The target is a response regulator from Paracoccaceae.

Target sequence: MKILVVEDNAIIGYDLVAMLEDWGYVAKGPLPSNEEALAEIAAFVPDAVILDIQLKGGVLSDPVADDLTRRGIPFLCLTGFDSDLYDQMPAFADVPHLEKPMGNEALRNAIQALLGSRCTCTAA

Starting binder sequence: SRYLSAEEIDLLFRQFDENFDEYYNYYVRRRALNSGMSRDDIRRMLRNMSREEAIRFILRDLFGRRLFKNQ

The two are predicted to dock like this:
Amino acid sequence: MKILVVEDNAIIGYDLVAMLEDWGYVAKGPLPSNEEALAEIAAFVPDAVILDIQLKGGVLSDPVADDLTRRGIPFLCLTGFDSDLYDQMPAFADVPHLEKPMGNEALRNAIQALLGSRCTCTAA
Amino acid sequence: SRYLSAEEIDLLFRQFDENFDEYYNYYVRRRALNSGMSRDDIRRMLRNMSREEAIRFILRDLFGRRLFKNQ
Repeated sequence: MKILVVEDNAIIGYDLVAMLEDWGYVAKGPLPSNEEALAEIAAFVPDAVILDIQLKGGVLSDPVADDLTRRGIPFLCLTGFDSDLYDQMPAFADVPHLEKPMGNEALRNAIQALLGSRCTCTAA
Repeated sequence: SRYLSAEEIDLLFRQFDENFDEYYNYYVRRRALNSGMSRDDIRRMLRNMSREEAIRFILRDLFGRRLFKNQ
């Protein structure tokens, strides 16, 4: 399972990638901008994305969220203390949210649920 | 798992030093969530360190297996 991390904070981004790799996922990132994220989604074709709502300079990641929705790629959103103002935007409203920092088990469970949601066990 | 490059390690140090309070508080909260220590106990442990010692300790705790190939 391939996971892409979109996060402009290097400490948080590398921490997330390290946890994902420890759990056996193929992880890429952290990607700090909408432009880099959109290019990598096309190239890497991730199975899921961990998407920070707010990127460098207060720029919102709704272009990435909209692209993921259009492609049918599941994602969860990360919120900081400040980003709860934006979590009701249509691009972000109907996906799982986690507040940073999150516990290891909470993140692991959220990712497993996210990947399970793409597996429609009734697809026979 | 891959090892972090010297360039990546330098980036992490620089960003931590530039945003010390933010990443210090991130680590304290993250460690409290994943251990039996309170936030206050973790802060008390770190208070005995210089700024540089604290940054090194935290990066080692977060990324330890990825730092040591070229240390």

All structures and outcomes described here are a model's predictions, and none comes from an experiment.

The first candidate carries R2H, which is computed to be neutral. In the binder's N-terminal loop, R2 only grazes target Y14 and E21. H2 forms a backbone hydrogen bond to E21, while binder E8 stops packing against Y14. The gain and loss may offset each other, and the starting design remains the parent.

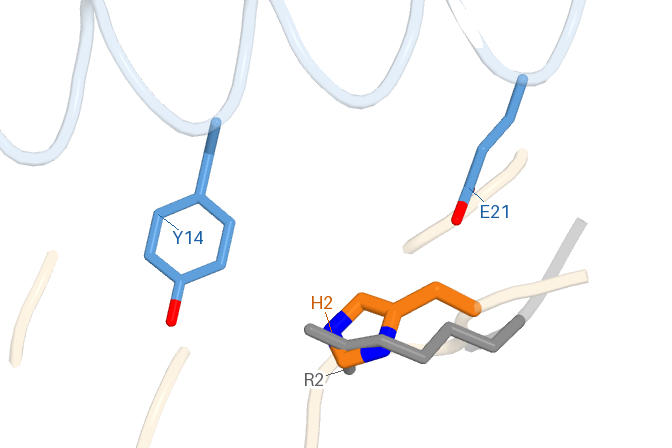
R2H is shown near target Y14 and E21, with the old side chain in gray, the new one in orange and target residues in blue. The close-ups each come from a single predicted structure, whose polar contacts are dashed; the description keeps to bonds found in a majority of the models.

With L4V, Y26F and R66M together, the design is less likely to bind, by the model. In the parent, loop residue L4 rests on target Y14, and Y26 of helix 2 lies against target I12 and P101 while hydrogen bonding to D15. R66 of helix 4 touches target A18, hydrogen bonds to its backbone and forms salt bridges with E21 and D22. The mutant cannot be placed reliably, so its contacts are unknown. Shortening the leucine, removing the hydroxyl or losing the charge could each contribute, and none of the mutations is kept.

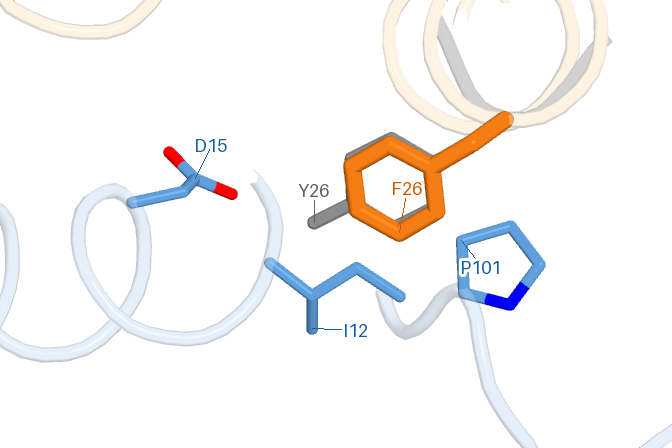
Y26F is shown with target I12, D15 and P101.

E8Y, in helix 1, is computed to be unfavorable. Like the glutamate, the tyrosine hydrogen bonds to target Y14 and packs against it, but binder L12 loses its own contact with that ring. The bulkier side chain may crowd out a useful hydrophobic neighbor. The parent keeps E8.

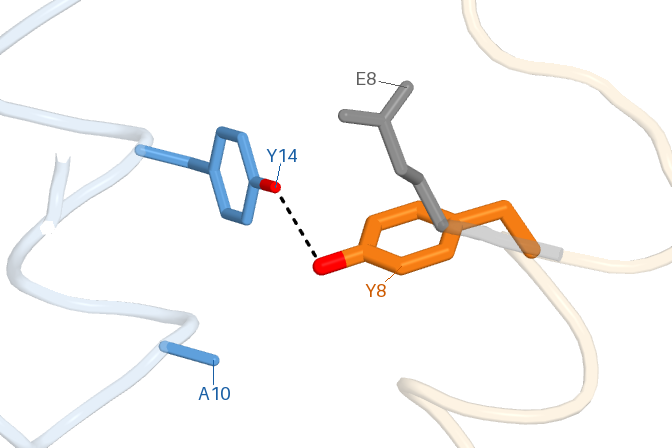
E8Y is shown beside target A10 and Y14.

R65H, in helix 4, leaves the modelled likelihood of binding about where it was. The arginine forms a salt bridge with target D22, whereas the histidine has no lasting contact with the target. That bridge appears dispensable, perhaps because binder R66 also pairs with D22. The parent is unchanged.

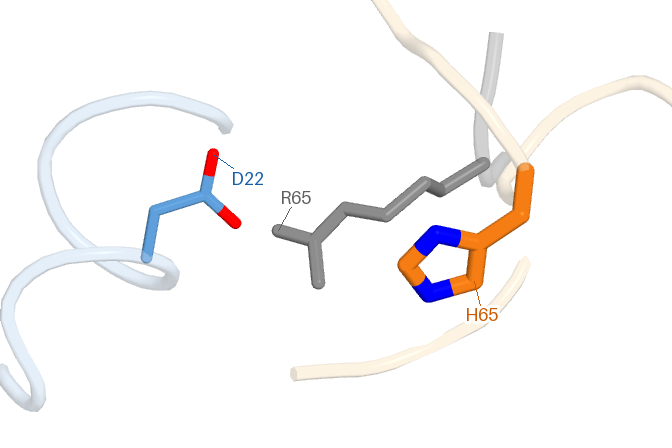
R65H is shown with target D22.

The L4Y candidate is far more likely to bind, by the model. Both the old and the new loop residue lie against target Y14, so the contact partner alone does not explain a change this large. One plausible reading is that an aromatic ring offers Y14 a broader, flatter surface than a branched leucine does. L4Y is carried forward in the new parent.

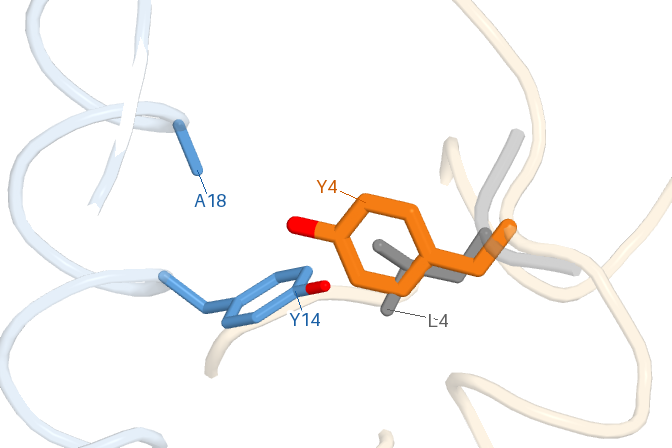
L4Y is shown alongside target Y14 and A18.

On this parent, R66K is computed to be strongly unfavorable. Lysine preserves the packing against target A18 and the salt bridge with D22, but loses arginine's hydrogen bond to the A18 backbone and its bridge with E21. Binder E8 also gives up its hydrogen bond and packing with target Y14. Positive charge alone seems insufficient here, probably because the broad guanidinium group can engage more partners at once than an amine can. The mutation is dropped.

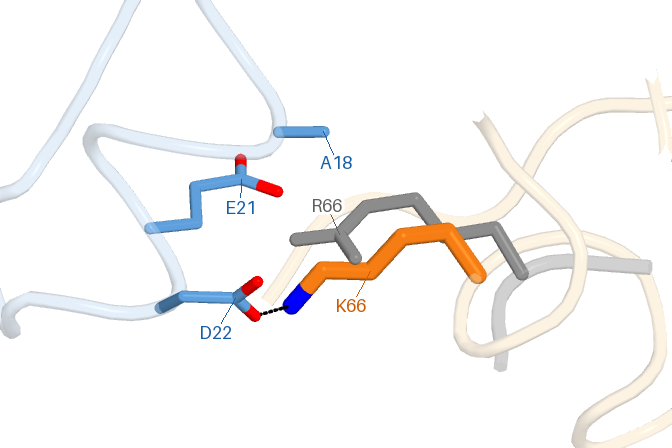
R66K is shown with target A18, E21 and D22.

R66I, at the same helix 4 position, makes binding far less likely, by the model. No dependable binding arrangement emerges, so there are no new contacts to compare. A short, nonpolar side chain cannot reproduce arginine's bonds to the target's A18 backbone, E21 and D22, which may account for the result. R66 stays.

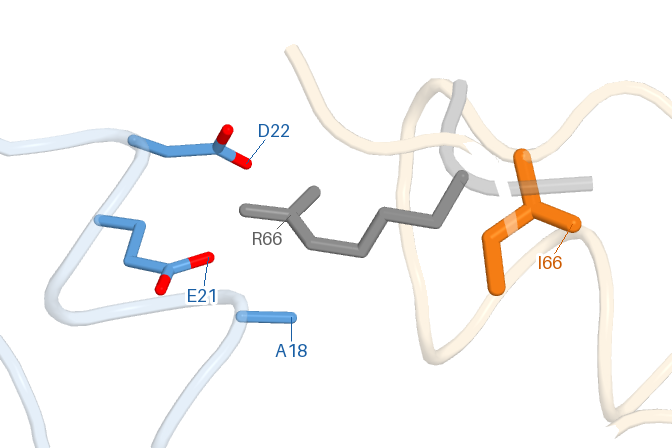
R66I is shown in a close-up that includes target A18, E21 and D22.

Y23N, in helix 2, is computed to be favorable. The tyrosine hydrogen bonds to target N9 and packs against N9 and I11. The smaller asparagine retains the hydrogen bond and the I11 contact, shedding only the packing with N9. Further along the helix, binder Y26 now also rests against target D15, while binder N34 loses contact with target G103. A compact polar residue may let the helix settle more comfortably while still satisfying N9. This candidate, with L4Y and Y23N, becomes the parent.

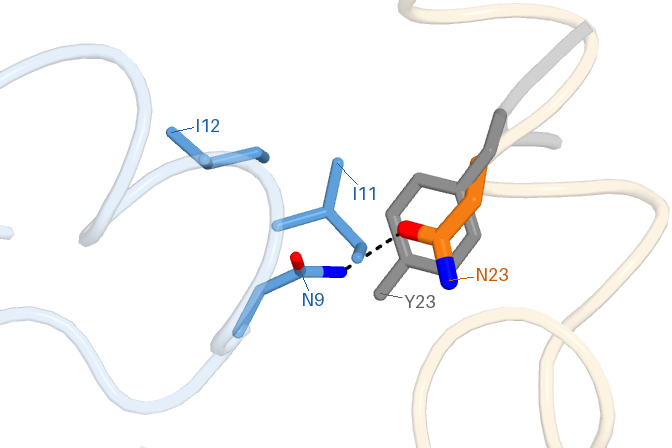
Y23N is shown with target N9, I11 and I12.

A candidate with R66H is less likely to bind, by the model. Arginine's network with target A18, E21 and D22 shrinks to a glancing contact with D22. Histidine is shorter and mostly uncharged at neutral pH, so it probably suits this acidic patch poorly. The contacts do not explain why it costs less than lysine, which preserves more of them. The parent retains R66.

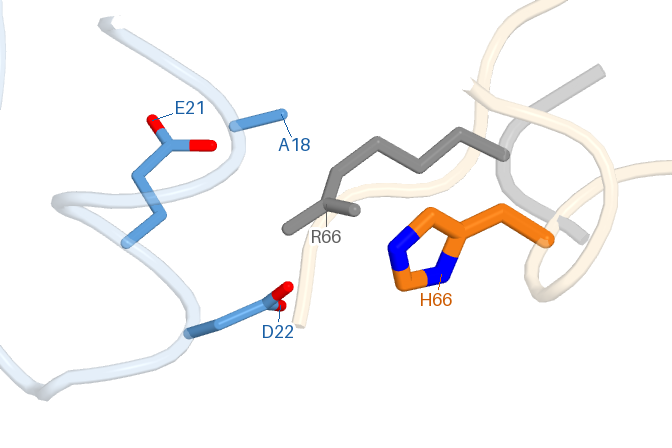
R66H is shown near target A18, E21 and D22.

E8M is computed to make little difference. The helix 1 glutamate hydrogen bonds to target Y14 in the current parent, and methionine packs against the ring instead, while binder Y4 loses its contact there. As with E8Y, a neighbor loses its hold on Y14, though here the new packing may compensate. E8M is not adopted.

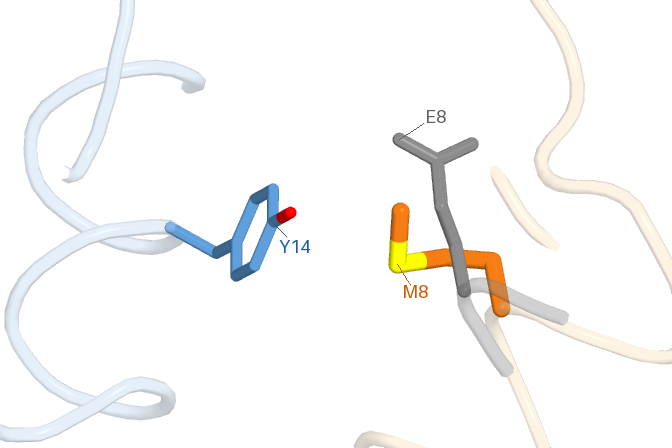
E8M is shown beside target Y14.

With L33V in helix 2, the design is about as likely to bind as its parent, by the model. Leucine lies across the target loop formed by P101, M102 and G103, which the shorter valine only skims. Close packing at this position therefore seems to contribute little. The parent stays as it is.

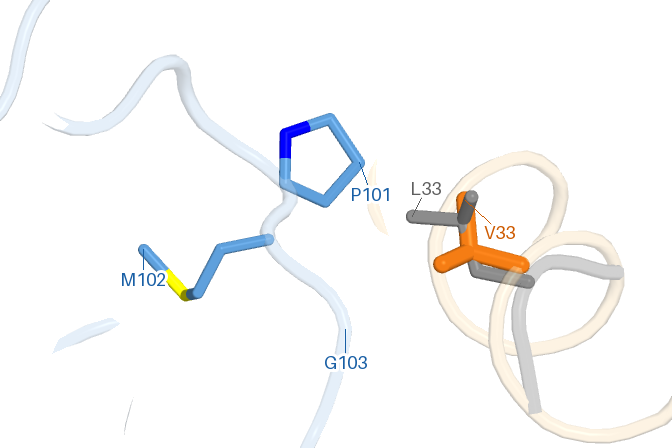
L33V is shown with target P101, M102 and G103.

L33Q is computed to be neutral as well. Glutamine keeps the packing against target P101 and adds a hydrogen bond to its backbone, but no longer covers M102 and G103. Elsewhere, binder L12 gains contact with target A10, and binder N34 loses a hydrogen bond to target N104. Together with the valine result, this suggests a position that accepts smaller or polar residues without benefiting from them. L33 is retained.

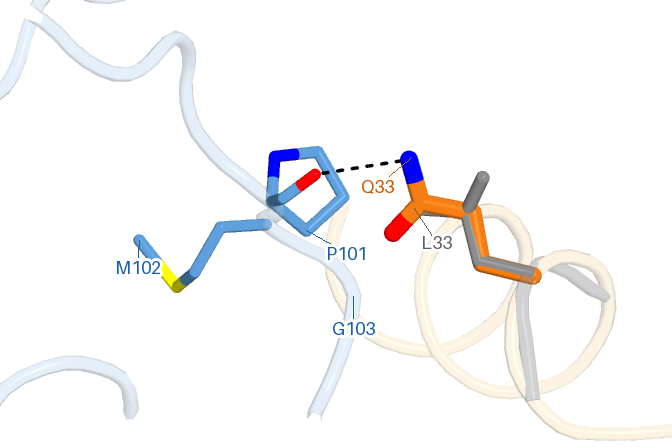
L33Q is shown next to target P101, M102 and G103.

The helix 2 mutation Y26I is computed to be unfavorable. Tyrosine spans target I12, D15 and P101 and hydrogen bonds to D15, whereas isoleucine reaches only I12. Binder E22 also loses its hydrogen bond to target N9, and binder L33 its packing against target P101. The ring's reach and its hydroxyl probably help seat this helix in a way that hydrophobicity alone cannot. The earlier candidate containing Y26F is consistent with this, although it does not isolate the hydroxyl. Y26 stays.

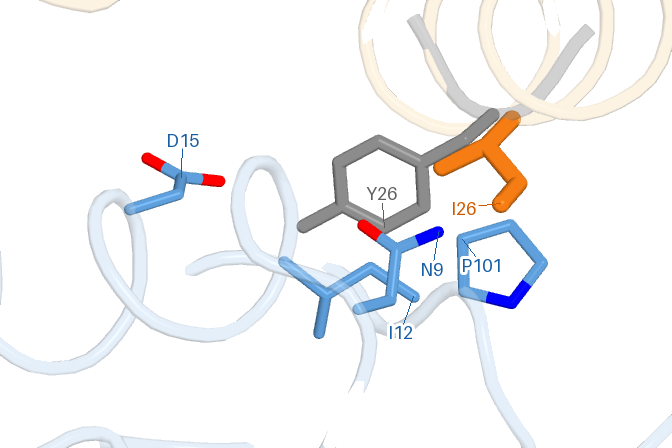
Y26I is shown with target N9, I12, D15 and P101.

F16W, in helix 1, gives a design that is much less likely to bind, by the model. Either ring sits against target I11. With tryptophan, binder L11 gains contact with target A10 and binder Q15 with target I11, but the hydrogen bond from binder E22 to target N9 disappears. The larger indole may shift how the helices meet the target, though these changes do not clearly account for so large a penalty. The candidate is set aside despite its added contacts.

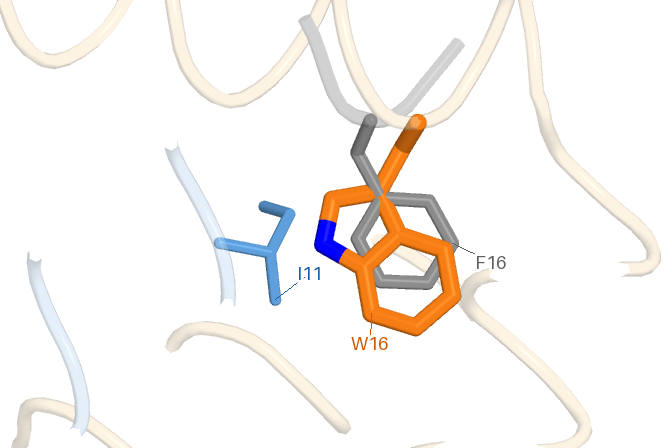
F16W is shown against target I11.

L62H, in helix 4, is computed to be highly unfavorable. Leucine makes only marginal contact with target I11 and D15, while histidine packs against D15. The interface contacts offer no clear explanation. One possibility is that leucine supports the binder's own hydrophobic packing, which a polar ring would disturb. The parent keeps L62.

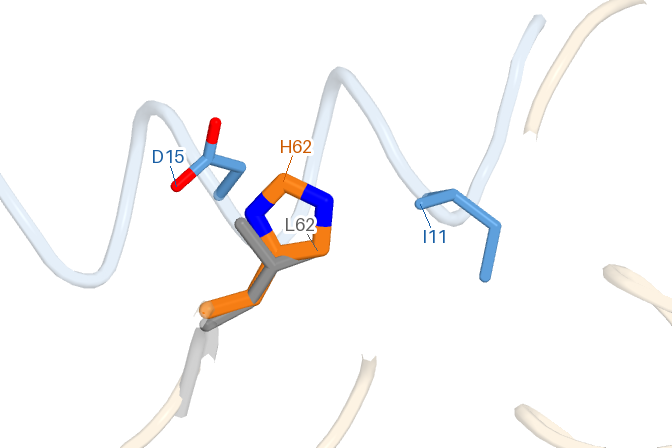
L62H is shown with target I11 and D15.

Combining L11Y, Q15E and R30K makes the design more likely to bind, by the model. In helix 1, binder L11 scarcely reaches target Y14, whereas Y11 packs against both A10 and Y14. Binder E15 rests on target A10 just as the glutamine does. In helix 2, K30 preserves arginine's packing against target D15 and M19 and its salt bridge with D15. The new aromatic contact is the most visible difference, but no mutation here is tested alone, so the gain belongs to the set. All three are kept.

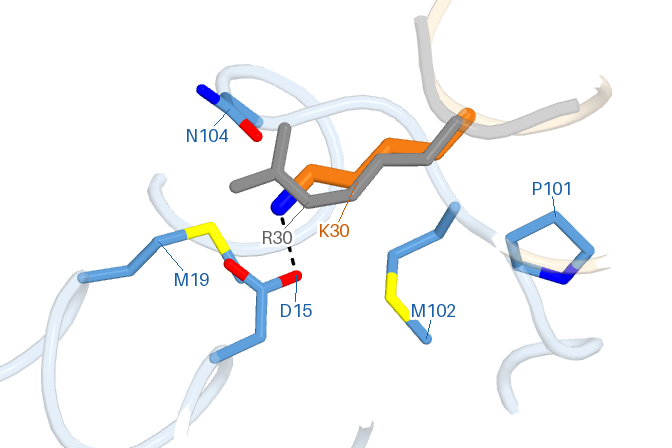
R30K is shown with target D15, M19, P101, M102 and N104.

This candidate is the best design overall, carrying L4Y, L11Y, Q15E, Y23N and R30K. By the model, it is far more likely to bind than the starting design, and its interface is predicted with confidence.

Final binder sequence: SRYYSAEEIDYLFREFDENFDENYNYYVRKRALNSGMSRDDIRRMLRNMSREEAIRFILRDLFGRRLFKNQ

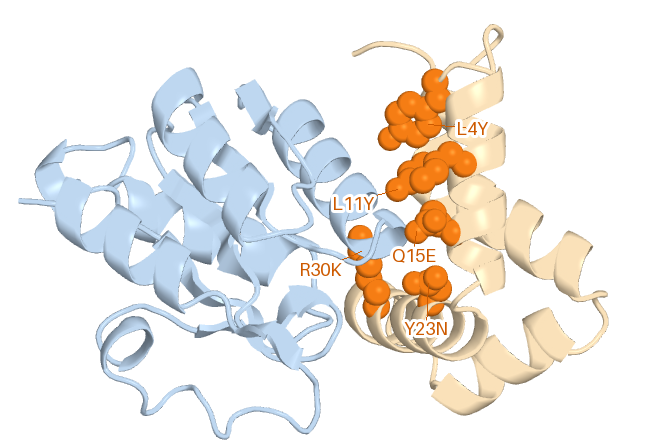
The whole final complex is shown with the target in pale blue, the binder in pale orange and the side chains that differ from the start as orange spheres.

The predictions favor a binder that covers target A10, I11 and Y14 with aromatic and hydrophobic side chains. Tyrosine at binder position 4 gives the clearest gain, and binder Y11, L12 and F63 join it around Y14. Against target I11, phenylalanine is preferred to tryptophan at binder position 16, and asparagine to tyrosine at position 23, where it joins binder E22 in hydrogen bonding to target N9.

At the target's acidic residues, the predictions favor specific polar partners. Binder position 66 calls for arginine, which links the A18 backbone with E21 and D22. Position 26 calls for tyrosine, which bonds to target D15 while reaching I12 and P101, and either arginine or lysine at position 30 supplies a salt bridge to D15. Binder positions 2, 33 and 65 tolerate the substitutions tried.

By the model, the changes to avoid are lysine, histidine or isoleucine at binder position 66, isoleucine at 26, tryptophan at 16, tyrosine at 8 and histidine at 62. An added contact does not reliably improve predicted binding, so each mutation is best judged together with what its neighbors gain or lose.